User: Which surface of bacterial amidophosphoribosyltransferase does this minibinder cover?

Target: MLDGRSVVFCDDSIVRGTQLRDNVEILYNYGAKDVHMRISCPPLVYPCPYINFSASKSVLELITRRTIEKFEGSNDIDLEEYSTFGSEKYNKMVNEIREQLHISTLDFVSMDELVKAIGLPKEKLCTHCFDGCTWGCE

Starting binder: GIYPNSHRTVTIFNADDSDDINRYIRMVKEMLEEIDRSGDDSLVARFMKLRLKLALRFLKEIR

Computed backbone of the complex, before any changes:
């Protein structure tokens, strides 16, 4: 059906990556030549404090955190560089996610680009999942 | 084709066919203009426009 055509996905996020990896394999089985992804938010490095009601779920549900665990041997580390757009560790993490998903290219929007494109002040947006920042100390 | 929804825009294209790529560029531009004309300024619309802009940027890069 795809017969050597290409596919680009523009998605809001990548969380676990497992269903996405399965979907990419289906596209290759249908004859896709290559698959590309552009994500309209920064990588989800932190679990959402407001939506995740299951406190027992591991941060390793996040493909980002699994990748960090692979590289560092722990998630009990300073995550700032992994959440800093364009840093060496950020780029290494994104490239590893790309390889695990078996896709040709993968890019995420920076926090700056997201805030600019949405046109609302950052303080009106929940950004915790991207940079670990919690709305002001209550 | 181009298949936008509230969370994802999927574009299936022939990378070796410049007319195909140009057609999709025009279609994405038209979708962006339609959202602008609608006056819809919701967060859903702003995220949809962002995804369409990413698709547009990608198509221009491979053209």
């Amino acid at each position: 059906m795809l017969d050597g055509r290409s596919v680009v996905f523009c998605d809001d996020s990548i969380v676990r990556g497992t269903q996405l990896r399965d979907n990419v394999e289906i596209l290759y089985n249908y004859g896709a030549k290559d698959v590309h992804m552009r994500i309209s938010c920064p990588p989800l490095v932190y679990p959402c404090p407001y939506i995740n009601f299951s406190a027992s779920k591991s941060v390793l549900e996040l493909i980002t955190r699994r990748t960090i665990e692979k590289f560092e041997g722990s998630n009990d580390i300073d995550l700032e560089e992994y959440s800093t757009f364009g840093s060496e560790k950020y780029n290494k993490m994104v490239n590893e996610i790309r390889e695990q998903l078996h896709i040709s290219t993968l890019d995420f929007v920076s926090m700056d680009e997201l805030v600019k494109a949405i046109g609302l002040p950052k303080e009106k947006l929940c950004t915790h999942c991207f940079d670990g920042c919690t709305w002001g100390c209550e | 084709g181009i298949y936008p929804n509230s969370h994802r825009t999927v574009t299936i294209f022939n990378a070796d066919d410049s007319d195909d790529i140009n057609r999709y560029i025009r279609m994405v531009k038209e979708m962006l203009e339609e959202i602008d004309r609608s006056g819809d300024d919701s967060l859903v619309a702003r995220f949809m426009k962002l995804r369409l802009k990413l698709a547009l940027r990608f198509l221009k890069e491979i053209r």

Model: It covers the edge of a target sheet and a neighbouring helical patch. Binder residues 7 to 13 pair backbone to backbone along target S6 to D12, while the binder's second helix lies across target H36, R38, S40 and E113 to I118. All structures and binding outcomes here are computational estimates, not measurements.

User: Binder F13 touches target S6 to V8, F47 touches target L114 and I118, and L50 touches target S40 and A117. How does F13→Y + F47→M + L50→H compare with the start?

Model: Its predicted affinity falls far short. M47 keeps its partners and H50 hydrogen-bonds to the target S40 backbone, but Y13 retains only target V7, and binder R8 loses its salt bridge to target D11. The strand pairing seems disturbed.

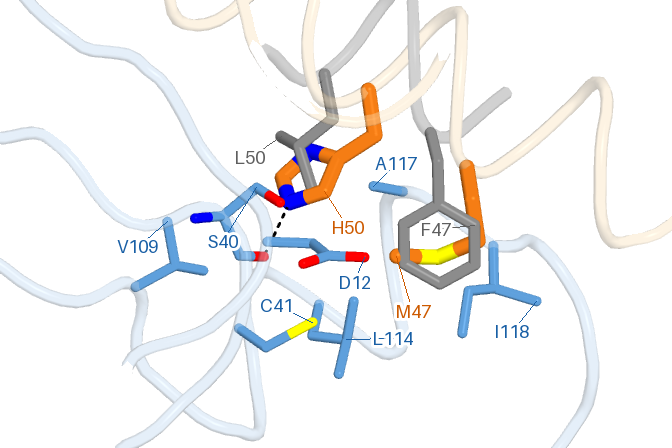
L50→H and F47→M near target S40, L114 and I118, with old side chains gray, new ones orange and target residues blue. In every panel, a dashed line is a polar contact in that particular model; only those that persist from model to model count as bonds in the text.

User: Binder D16 and A55 graze target K33 and C10, respectively, and F58 rests on target V8, H36 and R38. Should we expect D16→Q + A55→I + F58→N to improve things?

Model: No, expect a steep decline. No reliable bound arrangement emerges, possibly because a small polar asparagine cannot replace the ring's packing.

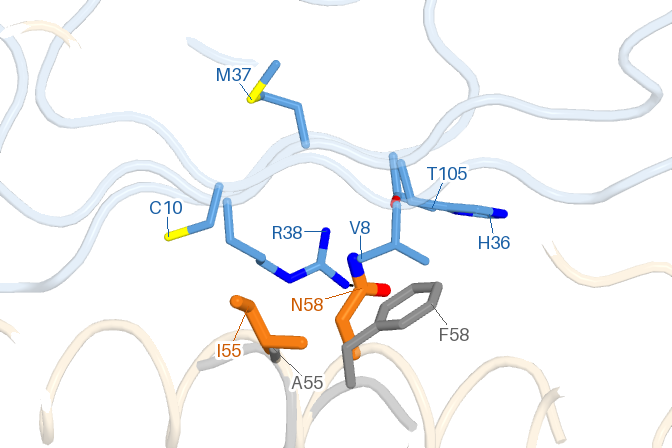
F58→N and A55→I near target V8, C10, H36 and R38.

User: Binder A15 brushes target S6, R46 hydrogen-bonds to the target I118 backbone, and R51 forms a salt bridge with target D12. Does A15→Y + R46→L + R51→H tighten or loosen the modelled complex?

Model: It loosens the modelled complex greatly, leaving the binder's placement uncertain. Losing both arginines' polar contacts is a plausible cause.

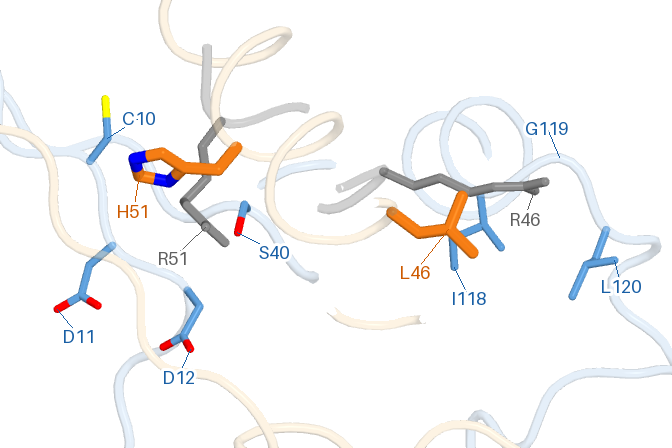
R51→H and R46→L near target D12 and I118.

User: Binder S6 has no lasting contact, whereas R8 lies against target F9 and pairs with D11. Would S6→H + R8→S + F13→Y bind less or more avidly?

Model: Far less avidly, by prediction. There is no trustworthy complex to inspect, though serine could not preserve the arginine's salt bridge.

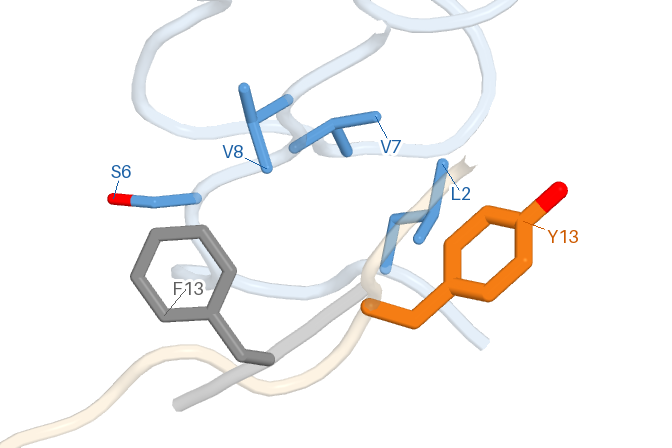
F13→Y near target S6, V7 and V8.

User: Does S6→Y + F13→L + R51→Q undermine what the start does well, given F13's strand packing and R51's bridge to target D12?

Model: Yes, it severely undermines predicted binding. L13 keeps its backbone bond to target S6 but loses its packing, and Q51 trades the bridge for a hydrogen bond to target S40. New salt bridges elsewhere apparently cannot compensate.

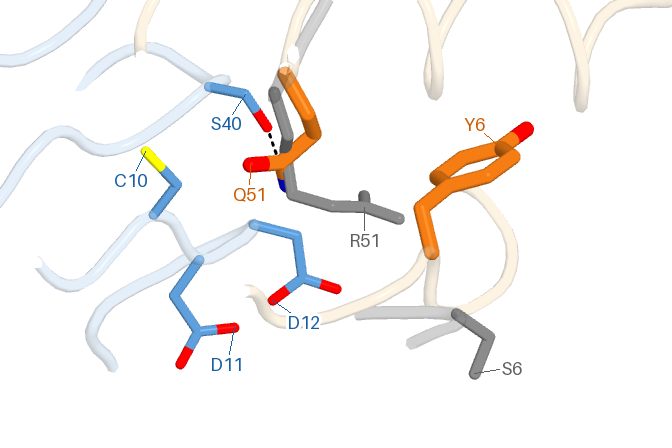
R51→Q and S6→Y with target C10, D11, D12 and S40.

User: Binder I12 sits against target L2, R5 and V7. How does R8→V + I12→T + F47→M compare with the start?

Model: It matches closely in predicted affinity, so the start stays. Binder V8 still touches target F9 and D11 without the salt bridge, and T12 keeps target L2 and V7. M47 leaves target I118, which binder L43 picks up. The retained packing may be enough.

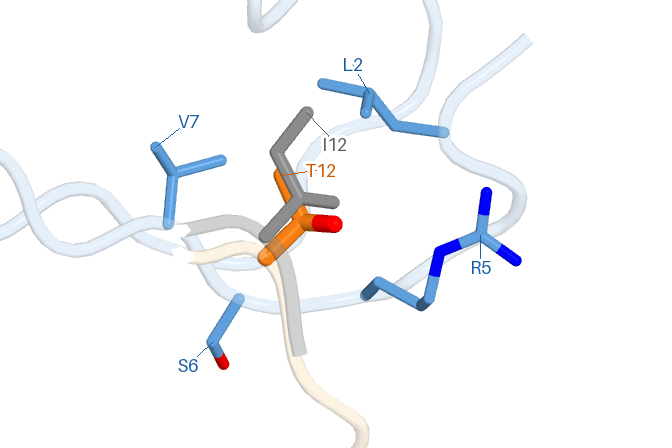
I12→T near target L2, R5 and V7.

User: If I12→N + F13→Q + R51→W replaced those two strand-packing residues and the partner of target D12, should the binder improve?

Model: No, expect a large decline, with no dependable docking. Polar amides probably suit the hydrophobic strand surface poorly, and tryptophan offers aspartate no opposite charge.

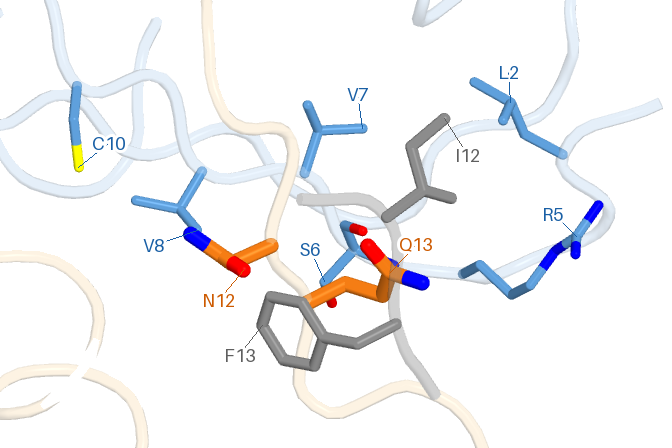
F13→Q and I12→N, laid onto the earlier design's pose, near target L2, V7 and V8.

User: Binder R46, L50 and F58 span the target from I118 through S40 to R38. In the model, does R46→Y + L50→F + F58→R tighten or loosen the complex?

Model: The predicted complex is much looser and its geometry unresolved. Phenylalanine may fit poorly at 50, and R58 could be repelled by target R38.

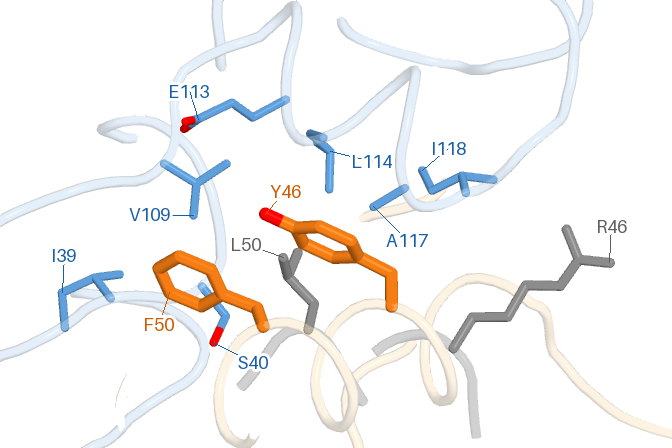
R46→Y and L50→F near target S40, A117 and I118.

User: Would just F13→Y + F47→M, changing the rings beside target V7 and L114, bind less or more avidly?

Model: More avidly, the model predicts, making this candidate the best design so far. Y13 keeps the backbone bond and packing along target S6 to V8. M47 holds target L114, while binder L43 gains target I118 and binder L50 gains target E113. The helix may seat better, though neither mutation is isolated. The first candidate differs only by L50→H, so histidine is harmful in that setting.

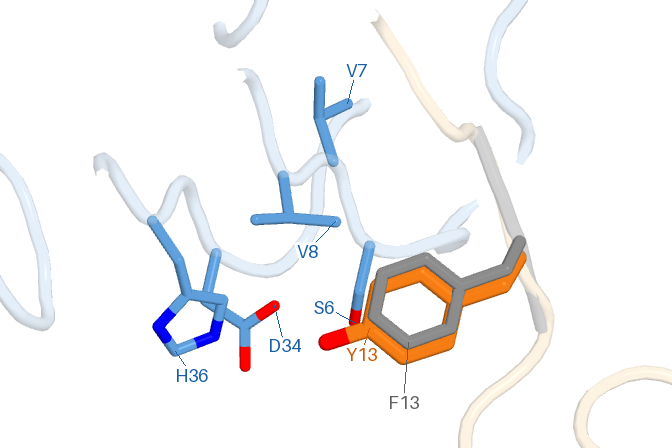
F13→Y near target S6, V7, V8 and H36.

User: Binder Y13 now lines the target strand, and L54 meets target R38, S40 and V109. Does Y13→S + L54→Y undermine that design?

Model: Yes, predicted binding drops sharply, and the binder finds no convincing position. Serine likely sacrifices packing, while tyrosine may be too bulky at 54.

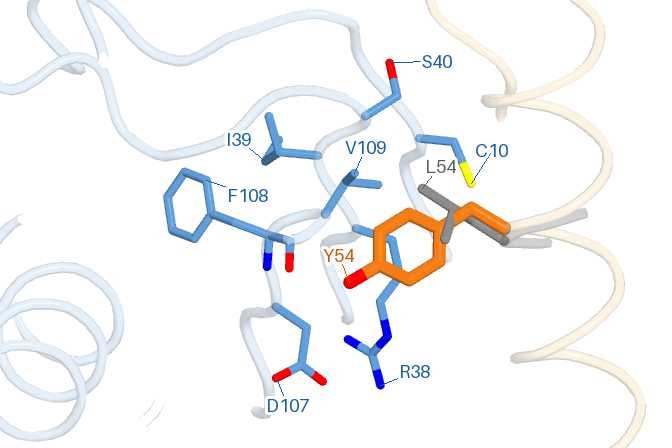
L54→Y near target R38, S40 and V109.

User: Binder T9 and T11 make backbone bonds to target C10 and V8, and L50 contacts target S40, E113 and A117. How does T9→V + T11→V + L50→H compare with the best design so far?

Model: It outperforms it in predicted affinity, and all three mutations carry forward. The valines keep the backbone bonds, and H50 hydrogen-bonds to the target S40 backbone while touching target V109 and A117. Only the valines separate this from the first candidate, so together they reverse that result. Perhaps their preference for strands steadies the pairing enough to accommodate histidine.

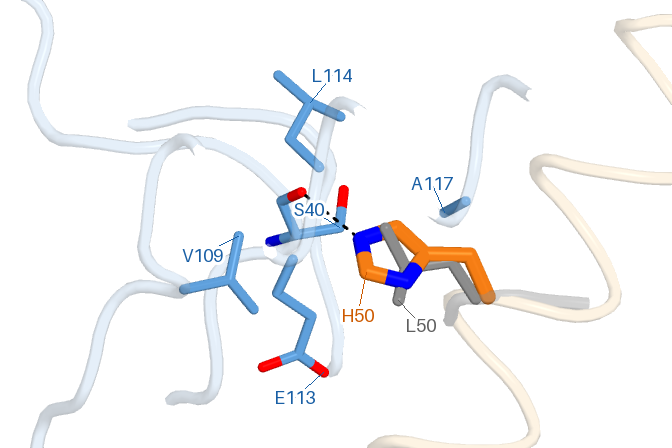
L50→H near target S40, V109 and A117.

User: Binder A15 only skims target S6, and M48 has no regular partner. Should we expect improvement from A15→P + M48→T?

Model: No, expect no meaningful change, and neither is kept. P15 settles against target R5 and S6 while T48 stays off the interface, so added contact does not guarantee a gain.

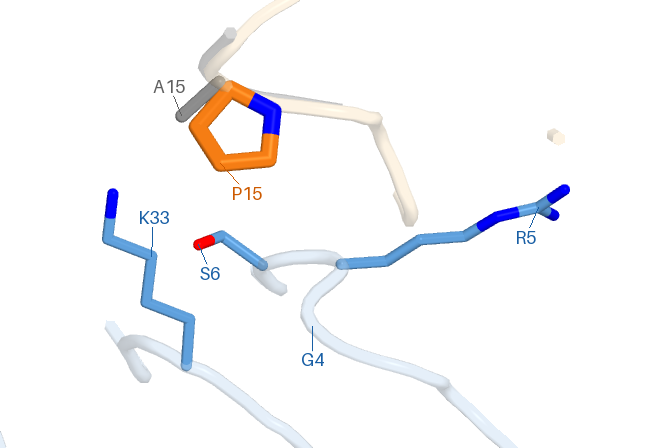
A15→P near target R5 and S6.

User: Binder R8 pairs with target D11, Y13 touches target S6 and V7, and F58 covers target V8, H36 and R38. Does R8→V + Y13→E + F58→Q tighten or loosen the computed complex?

Model: It loosens it drastically in the model, with no credible binding mode. Since R8→V is tolerated in an earlier candidate, making both aromatic positions small and polar is the likelier cause.

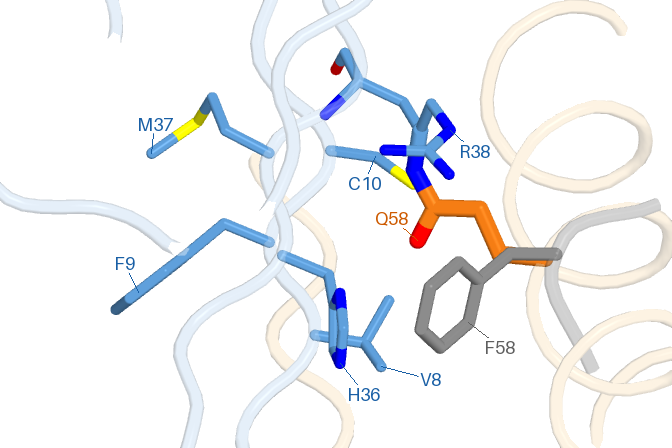
F58→Q near target V8, H36 and R38.

User: Binder R46 still bonds to target I118, and L54 now touches target C10, S40 and V109. Would R8→H + R46→M + L54→I bind less or more avidly?

Model: Less avidly, according to the prediction. H8 touches target D11 without a salt bridge, M46 loses the hydrogen bond, and binder H7 loses its bonds to target D12. I54 remains packed, so the polar losses probably matter more.

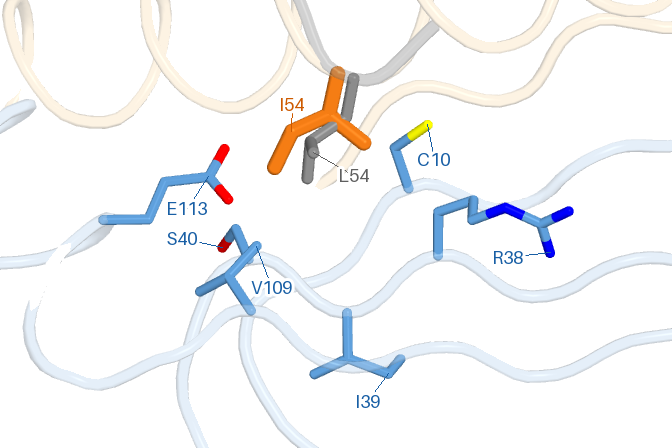
L54→I near target R38, S40 and V109.

User: Does R8→N + I12→L + F58→L undermine the best design so far, where those positions meet target D11, R5 and H36, respectively?

Model: Yes, it weakens predicted binding. N8 keeps its packing without the salt bridge, and L12 loses target R5. L58 has the same partners as the ring but may fill the space less well.

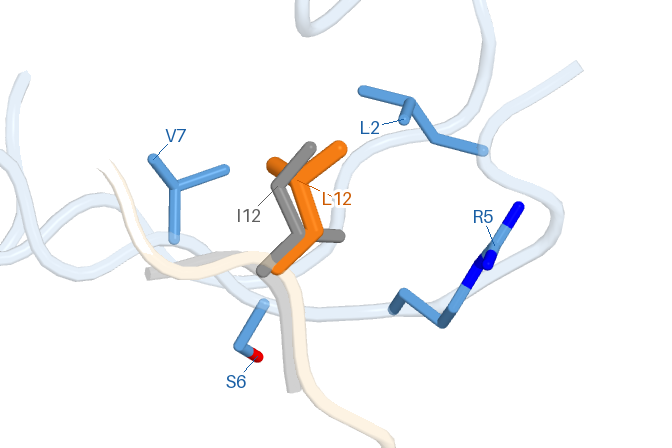
I12→L near target L2, R5 and V7.

User: Binder Y24 and E30, in the first helix, make no consistent target contact, and A15 grazes target S6. How does A15→P + Y24→N + E30→R compare?

Model: It comes out ahead in predicted affinity and becomes the best design so far. P15 rests on target R5 and S6 and may stiffen the loop, while N24 and R30 stay off the interface. Proline makes the same contacts without a gain alongside M48→T, so contacts alone do not explain this.

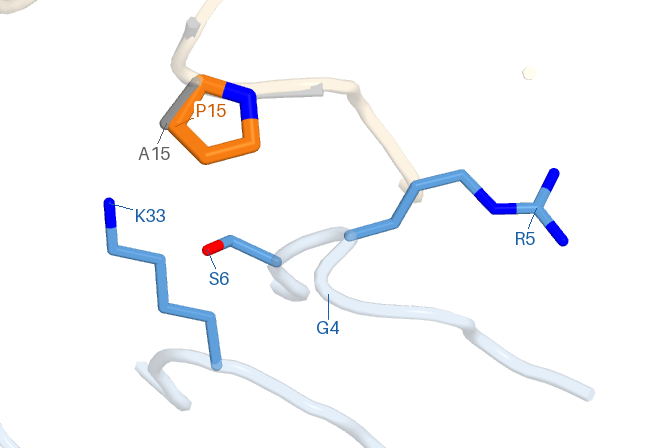
A15→P near target G4, R5, S6 and K33.

User: Binder V9 bonds to target C10, R51 bridges to target D12, and L54 touches target S40 and V109. Should V9→A + R51→F + L54→I improve the binder?

Model: No, expect a large decline. A9 keeps the backbone bond, and F51 and I54 both pack against the target, but the bridge disappears and binder R8, Y13 and L43 each lose some packing. An uncharged ring beside target D12 and alanine's weaker strand preference may both contribute.

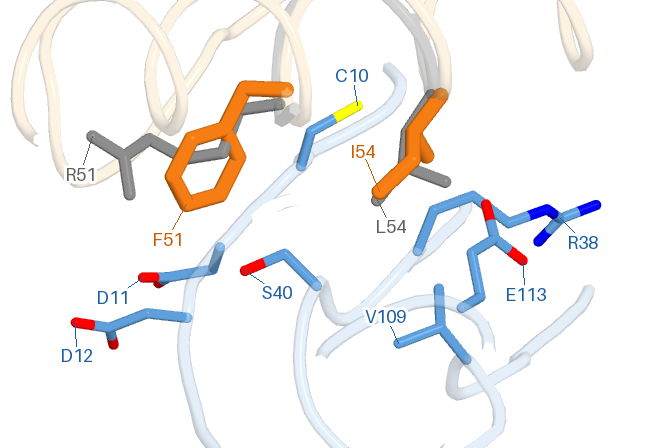
L54→I and R51→F near target D12, R38, S40 and V109.

User: Which design is best overall, and what does this target want?

Model: The best carries T9→V + T11→V + F13→Y + A15→P + Y24→N + E30→R + F47→M + L50→H and is predicted to bind far better than the start.

Its sequence: GIYPNSHRVVVIYNPDDSDDINRNIRMVKRMLEEIDRSGDDSLVARMMKHRLKLALRFLKEIR

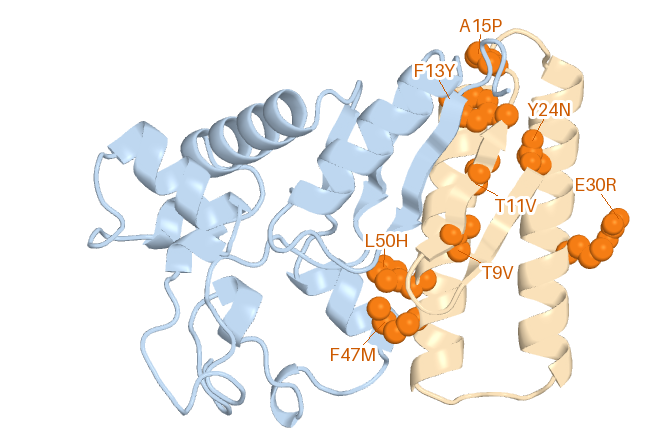
The whole final complex, with the target pale blue, the binder pale orange and side chains that differ from the start as orange spheres.

The predictions favor a binder strand paired along target S6 to D12, with valines at binder 9 and 11, isoleucine at 12 and an aromatic ring at 13, where the final tyrosine also hydrogen-bonds to target H36. Binder R8 complements target D11, although one candidate does without that charge at no clear cost.

On the binder helix, they favor R46 bonding to the target I118 backbone, R51 pairing with target D12, M47 against target L114, L54 against target S40 and V109, and F58 over target V8, H36 and R38. Histidine at 50 is favored only alongside the strand valines.

They argue against small or nonaromatic polar replacements at binder 13 and 58, bulky rings at 51 and 54, and giving up the arginines at 46 and 51. These mutations come in combinations, so each position's share remains an inference.